Side-chain chemistry at the interface of a minibinder and an FkbM family methyltransferase

The target is an FkbM family methyltransferase from Gammaproteobacteria, and the sequence used here may represent one domain of the protein.

Target sequence: MENNTSRECDIYTTSDDCHYLLTSGPDYISVRLRNGEVWEAFTVDTCKKLTEDINSAVLIDIGANLGAWSVPMSKHISKKNGTVYSYEPQRQVYNQLCGNIFLNKITNCFTYNLAIGEHNGEIDVPVLDAFADANLGALSLDADILKEQRATLPEKTVKVQINTLDSLNLPLAHLVKIDVEGMELEVLTGGKQWLIKSGYPYILFEAWGDYMKSTIEKKKKILTLLKDELGYEVLEIGELYIAQHSENPGPKVFSTENGYKIKKETIMYGMDFLSM

The binder is a 69-residue minibinder of two helices joined by a loop.

Starting design: GAKKDEVLREIFREYQSEMREIKYEARAELEEVGEDDGEERQKIILEMKKKAYEARHEFEDKLEKEKKN

The predicted pose of the binder on its target:
Amino acid sequence: MENNTSRECDIYTTSDDCHYLLTSGPDYISVRLRNGEVWEAFTVDTCKKLTEDINSAVLIDIGANLGAWSVPMSKHISKKNGTVYSYEPQRQVYNQLCGNIFLNKITNCFTYNLAIGEHNGEIDVPVLDAFADANLGALSLDADILKEQRATLPEKTVKVQINTLDSLNLPLAHLVKIDVEGMELEVLTGGKQWLIKSGYPYILFEAWGDYMKSTIEKKKKILTLLKDELGYEVLEIGELYIAQHSENPGPKVFSTENGYKIKKETIMYGMDFLSM
Amino acid sequence: GAKKDEVLREIFREYQSEMREIKYEARAELEEVGEDDGEERQKIILEMKKKAYEARHEFEDKLEKEKKN
Repeated sequence: MENNTSRECDIYTTSDDCHYLLTSGPDYISVRLRNGEVWEAFTVDTCKKLTEDINSAVLIDIGANLGAWSVPMSKHISKKNGTVYSYEPQRQVYNQLCGNIFLNKITNCFTYNLAIGEHNGEIDVPVLDAFADANLGALSLDADILKEQRATLPEKTVKVQINTLDSLNLPLAHLVKIDVEGMELEVLTGGKQWLIKSGYPYILFEAWGDYMKSTIEKKKKILTLLKDELGYEVLEIGELYIAQHSENPGPKVFSTENGYKIKKETIMYGMDFLSM
Repeated sequence: GAKKDEVLREIFREYQSEMREIKYEARAELEEVGEDDGEERQKIILEMKKKAYEARHEFEDKLEKEKKN
């Protein structure tokens, strides 16, 4: 990627009154946010509905990127004294995340520049340029995916700390969002005990699995881990997956012929994202 | 009412169908490209993801418009 484009940075506000420090770069998330649009609006809305009645909710954002999920969710759960923990291994993007948390005056979101996976130690992470690279969040760190893509990696890497979720001494969580571009299995594997101890929090993740052999195989392993080992029910909406568990007392998402509904114990909602 | 539910059902069905089609086409293209052509394989994957993000945006926009109706 040539580094000849304008290196401008400015503040933009989205329709949900969230503020973002964004580069002039061609990154898809940045382009959408600069237009005032909410990124992942369906996912954010679903997470809000699942957590709106939880006092002191604990949410985990793994692969937080520039904070397009962490910012609105932190504002949402702050109303009931909730906390967000956010993890982003890409240094420049992590700097944006921190800036966006500060810019929005958020005090209940804790950010960490480290990767989450199946071991403790260090990993090599490619150095990307937030001002120039078009797909900052699209580069997989999974060796088998990279090999099948025949991708050319950037020459420069930096070492970044990696931890398992089990090793972080996190409070027990109510919801975990995972978007780590092909490393979801490793995140879940390293967090099995903490997920059980938390009482099987909701897990929302993206899995881009149907276009290559390695990604298909990895998605099958993710679903086997969630369904067969941990006992989750998993729903698929496009590339979004919602894992929920019968031992979690919170509301459940139900598949219907018209889409999905969220049923709460004390309130029967109709189609919260279809009819309401 | 019933007409709004039918519109919403069609929005979800179209999104799911479009996502399957986008991924199937990318898989077919990747299967036809030579093993040594990493640049073309990467181009196919990036275009697939671009189409998928555009489909998601359209889906979200249609849902938002129906909430206002």

The site on the target is made largely of loops, bordered by helices and strands. It presents aromatic residues (Y28, W39, F42, W208, Y211, Y260), acidic residues (E40, E181, E206, D210, E239) and the basic R32. Everything said here about binding comes from computed structures and outcomes, not from measurement. Edits always refer to the binder, and each design is compared with its parent, the best design up to that point.

The first design is F12K+G38Y+R41S+I45M. In the parent, F12 rests on the target's F42 and Y260, G38 grazes Q149 and R150, R41 hydrogen-bonds to the backbone of E148, and I45 lies against Q149 and Y211. The combination is predicted to impair binding severely. No reliable bound arrangement emerges, so the new contacts are unknown. Placing a charged lysine against aromatic rings may be costly, but the edits cannot be judged separately. The parent is retained.

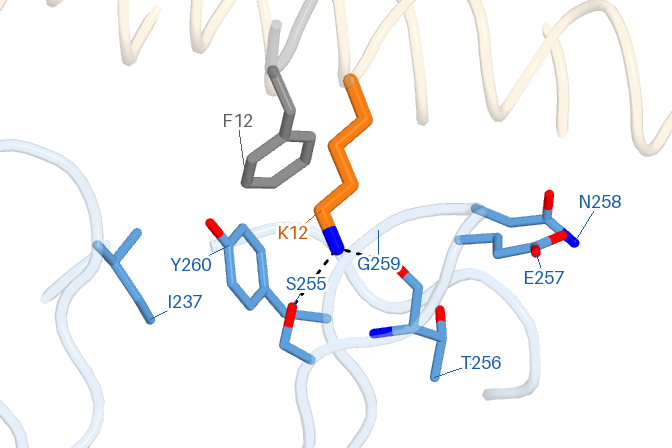
F12K, with the old side chain in gray, the new one in orange and target residues, including I237, N258 and Y260, in blue. Each close-up shows one of several predicted models, with close polar atoms joined by dashes; the text follows the consensus of the predictions, so the two can differ.

H57N changes a histidine in the second helix that lies against the target's R32 and E37. The predicted effect on binding is positive. The asparagine stays against R32 and now hydrogen-bonds to it, while the binder's D61 gains a salt bridge to the same arginine, despite also coming near the acidic E37. A compact amide probably suits R32 because it accepts a hydrogen bond and leaves room for the neighboring carboxylate. This design becomes the parent.

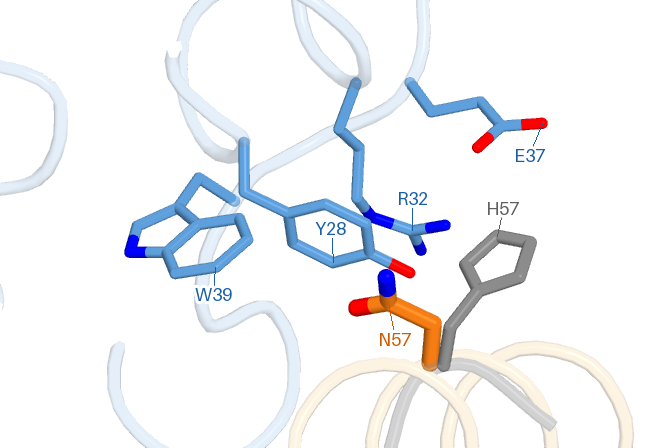
H57N beside the target's Y28, R32, E37 and W39.

In F12Y+L30M+E35D+R56Y, the original F12 sits among the target's F42, N258, G259 and Y260. L30 brushes Y211 and M212, E35 makes a backbone hydrogen bond with R150, and R56 forms a salt bridge with E206. The computed outcome, relative to the parent, is a large loss, and the design is set aside. The model cannot place the binder with confidence. An added hydroxyl at position 12 or the loss of charge at 56 could be responsible, though neither is isolated.

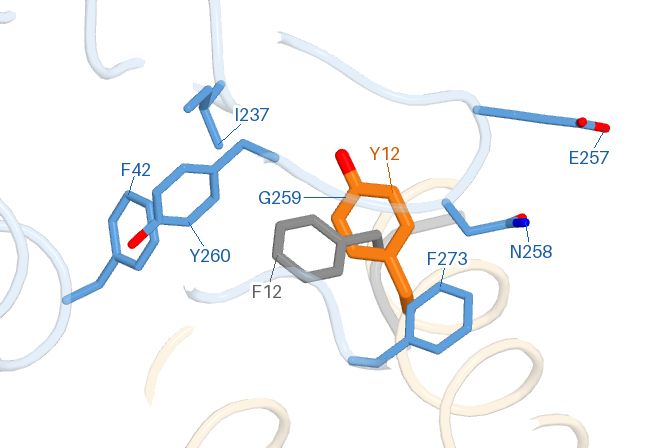
F12Y among the target's F42, I237, N258, G259 and Y260.

E60D shortens a glutamate that forms a salt bridge with the target's R32, lies along E40, A41 and F42, and hydrogen-bonds to the backbone of A41 and F42. The edit is predicted to improve binding. Aspartate keeps the backbone hydrogen bonds and the contact with A41, but gives up the salt bridge. Elsewhere, the binder's R9 gains a hydrogen bond to the backbone of E257, and L30 settles on Y211. The shorter side chain may hold its carboxylate against the start of the target helix with less loss of flexibility. E60D is carried forward.

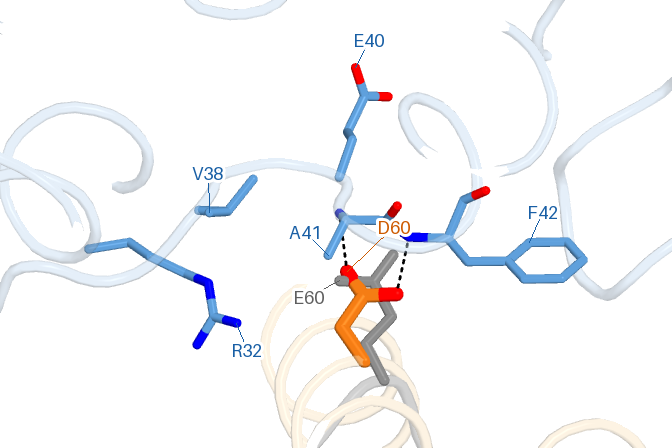
E60D near the target's R32, E40, A41 and F42.

Q16E adds a negative charge to a first-helix residue that touches the target's I237 and hydrogen-bonds to the backbone of G238. Its modelled effect on binding is neutral. Glutamate reproduces both interactions, although the binder's R9 loses its backbone bond to E257. Similar length and a shared ability to accept hydrogen bonds likely make the residues interchangeable here. The parent keeps Q16.

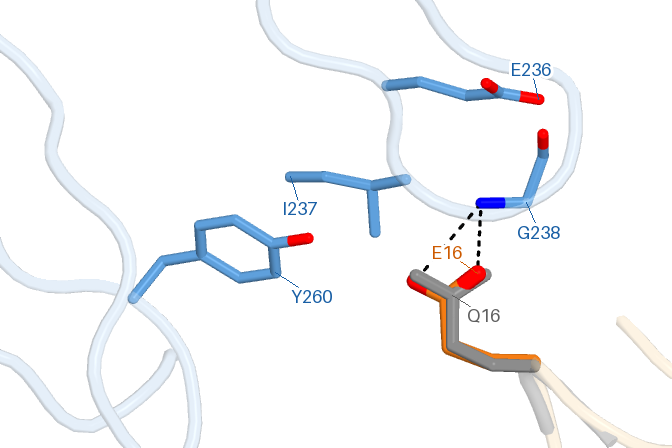
Q16E beside the target's E236, I237, G238 and Y260.

K50E reverses the charge of a lysine lying against the target's Y28. Set against the parent, the predicted outcome is a wash, and the edit is not adopted. Glutamate rests on Y28 as lysine does, which suggests that this contact depends on the aliphatic part of the side chain more than on its charge.

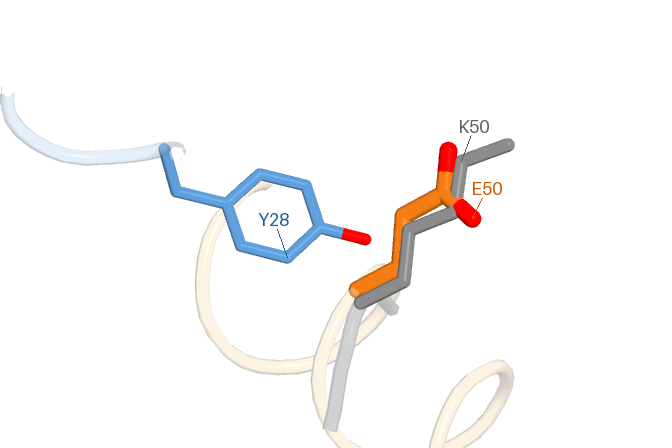
K50E next to the target's Y28.

The next design is R27W+D36E+I45S+K67Y. Beforehand, R27 lies on the target's Y211, D36 skims R150, I45 contacts Q149 and Y211, and K67 pairs with D45. Together these edits are expected to impair binding. W27 still rests on Y211 and E36 remains marginal, but S45 only grazes its neighbors and Y67 finds no lasting partner. Weaker hydrophobic contact and the missing salt bridge are plausible causes, with their shares unresolved. The parent is unchanged.

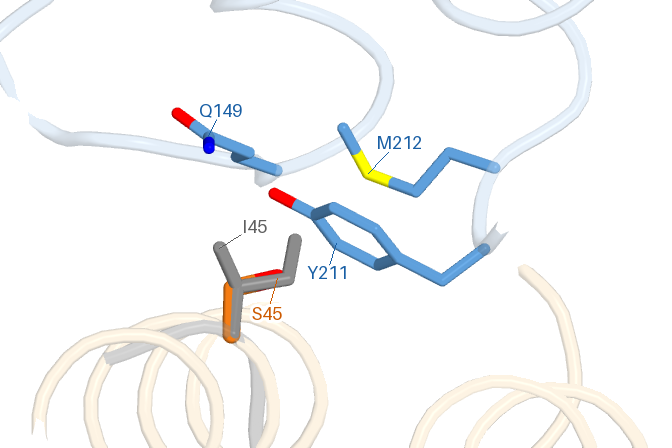
I45S facing the target's Q149, Y211 and M212.

D5A removes an aspartate near the binder's N-terminus that touches and hydrogen-bonds to the target's N258. The computed effect on binding is neutral. Alanine makes no persistent contact, so the original bond seems to contribute little, perhaps because water competes well at the edge of the interface. D5 stays in the parent.

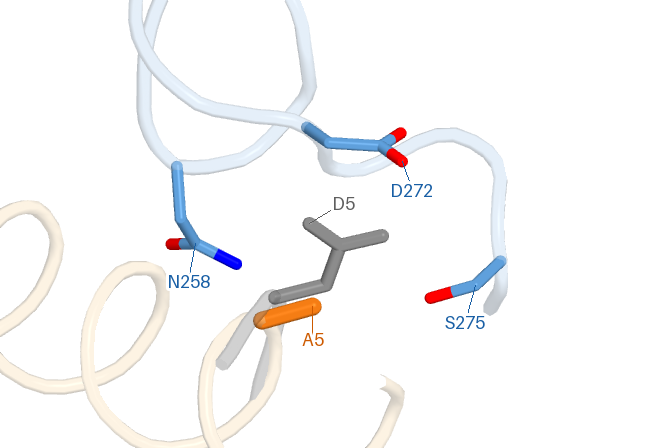
D5A near the target's N258, D272 and S275.

V7I+Q16D+M19L+A52K alters both helices. V7 has no stable target contact, Q16 meets the target's I237 and the G238 backbone, M19 lies on W208, G238 and E239, and A52 touches W208. The expected outcome for binding, compared with the parent, is a gain. Neither I7 nor D16 engages the target steadily, and L19 keeps W208 and G238 while releasing E239. K52 lies along W208 and forms salt bridges with E206 and E239, and the binder's K49 gains a hydrogen bond to the backbone of A138. Lysine seems well matched to an aromatic ring flanked by acids, offering both a hydrocarbon stem and a charged tip, but no design tests it alone. All four edits pass into the new parent.

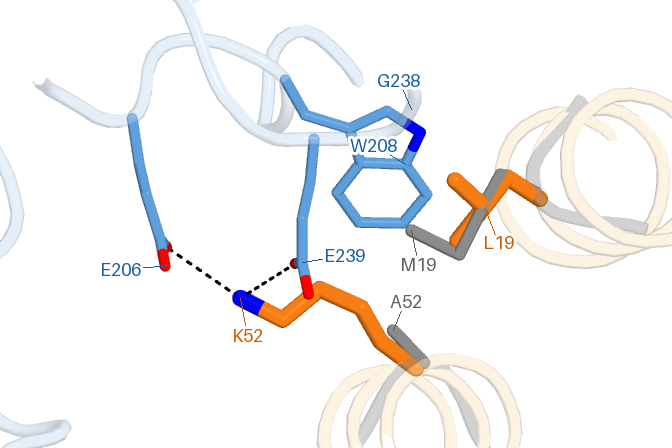
M19L and A52K with the target's E206, W208, G238 and E239.

R9G+A26M+M48A+N57F replaces R9, which forms a salt bridge with the target's E257 and a hydrogen bond with N258; A26, which has no steady partner; M48, which lies on W208 and Y211; and N57, which hydrogen-bonds to R32. The combination is predicted to weaken binding greatly and is discarded. G9 offers only a backbone hydrogen bond to N258, and A48 scarcely reaches W208. F57 lies against R32 and W39, bonding to R32 only through backbone, and the binder's K52 loses its salt bridge with E206. M26 does reach W208 and Y211, but this apparently cannot offset the combined losses.

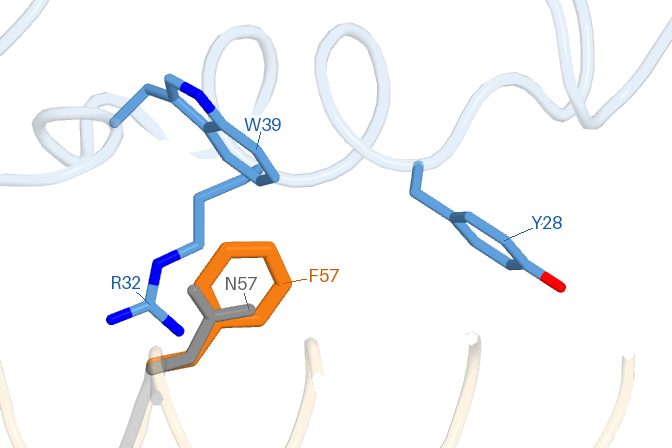
N57F beside the target's Y28, R32 and W39.

R56K exchanges one basic residue for another at a position that forms salt bridges with the target's E40, E206 and E239. The predicted effect on binding is neutral. Lysine keeps E40 and E239 but loses E206. Positive charge in this acidic cluster may matter more than the particular group that carries it. The parent retains arginine.

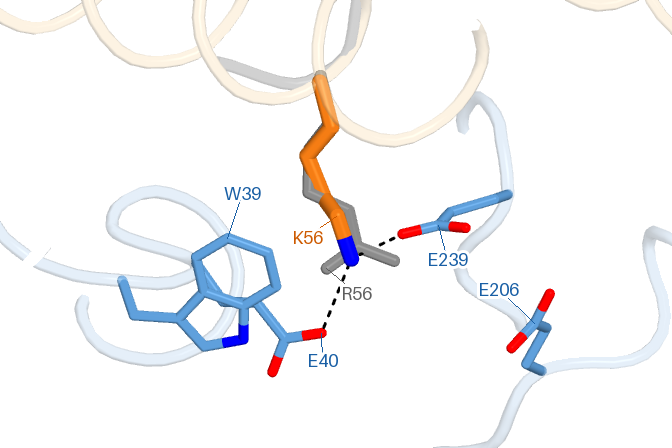
R56K among the target's W39, E40, E206 and E239.

N57V replaces the asparagine that touches and hydrogen-bonds to the target's R32. With the parent as the reference, the modelled outcome is a loss, so N57 remains. Valine still touches R32, but its side chain cannot accept a hydrogen bond, and its branching is unfavorable in a helix. Together with the results for histidine and phenylalanine, this suggests that contact with R32 is not enough and that a small polar acceptor is preferred.

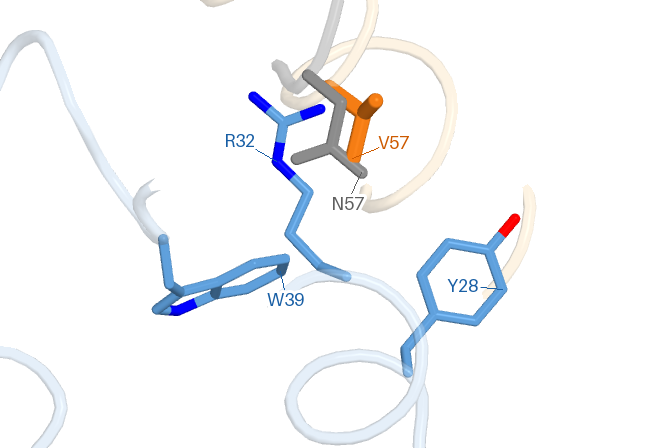
N57V with the target's Y28, R32 and W39.

R27K changes an arginine that rests on the target's Y211 and hydrogen-bonds to the backbone of D210. It is predicted to make no difference to binding and is not kept. Lysine loses the hydrogen bond but stays on Y211, which the binder's L30 now also contacts. Covering the ring may be the main role of this position, and tryptophan also preserves that contact.

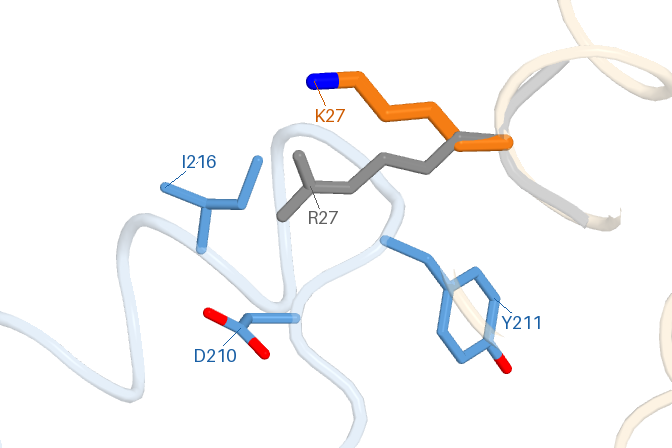
R27K near the target's D210, Y211 and I216.

K23Q removes the charge from a lysine that lies against the target's W208, D210 and Y211, pairs with D210, and sits close to the like-charged K219. The expected effect on binding is neutral, and the parent stands. Glutamine touches only D210, and the binder's K52 loses its salt bridge with E206. Relief of repulsion from K219 may compensate, although the contacts do not fully explain the tolerance.

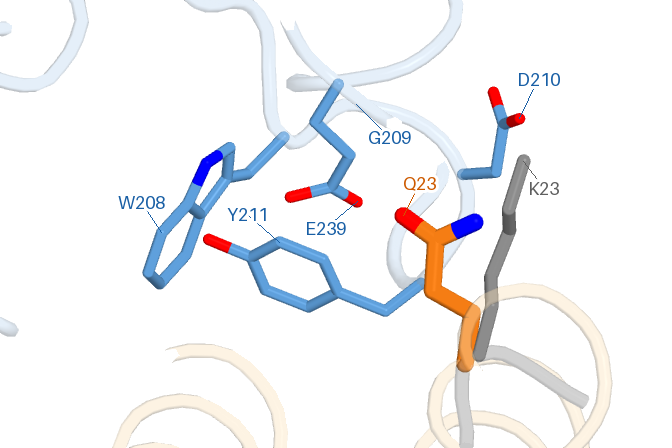
K23Q beside the target's W208, D210, Y211 and E239.

The best design overall is V7I+Q16D+M19L+A52K+H57N+E60D. It is predicted to bind far better than the starting design, and its interface is modelled with confidence.

Final sequence: GAKKDEILREIFREYDSELREIKYEARAELEEVGEDDGEERQKIILEMKKKKYEARNEFDDKLEKEKKN

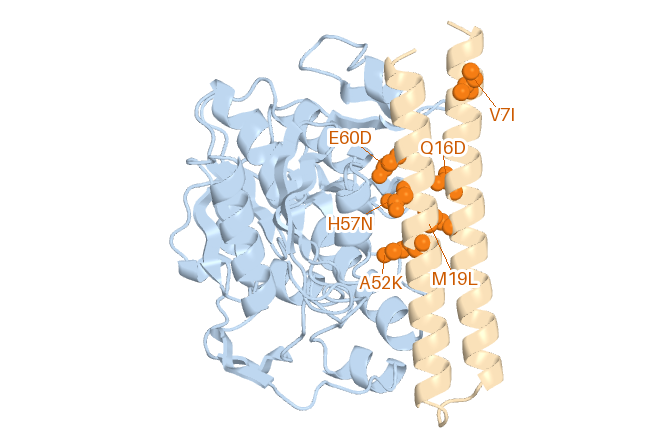
The final complex, with the target in pale blue, the binder in pale orange and side chains that differ from the start as orange spheres.

The predictions favor a binder that covers the target's aromatic residues and matches the polar groups around them. The clearest preferences are asparagine at binder position 57, facing R32, and aspartate at 60, facing the backbone of A41 and F42. The acidic cluster of E40, E206 and E239 appears to suit lysine at 52 and either arginine or lysine at 56. In the best model, the binder's F12, F59 and L63 cover F42, its L19, I22, I45 and M48 cover the W208 and Y211 surface, and its Y53 rests on Y28 and W39, although none of these is tested alone. Positions 5, 16, 23, 27 and 50 tolerate the single edits tried. The predictions argue against valine at 57 and, less firmly because the evidence comes from combined edits, against replacing F12, shrinking I45 or M48, or removing the positive charge at 9, 56 or 67.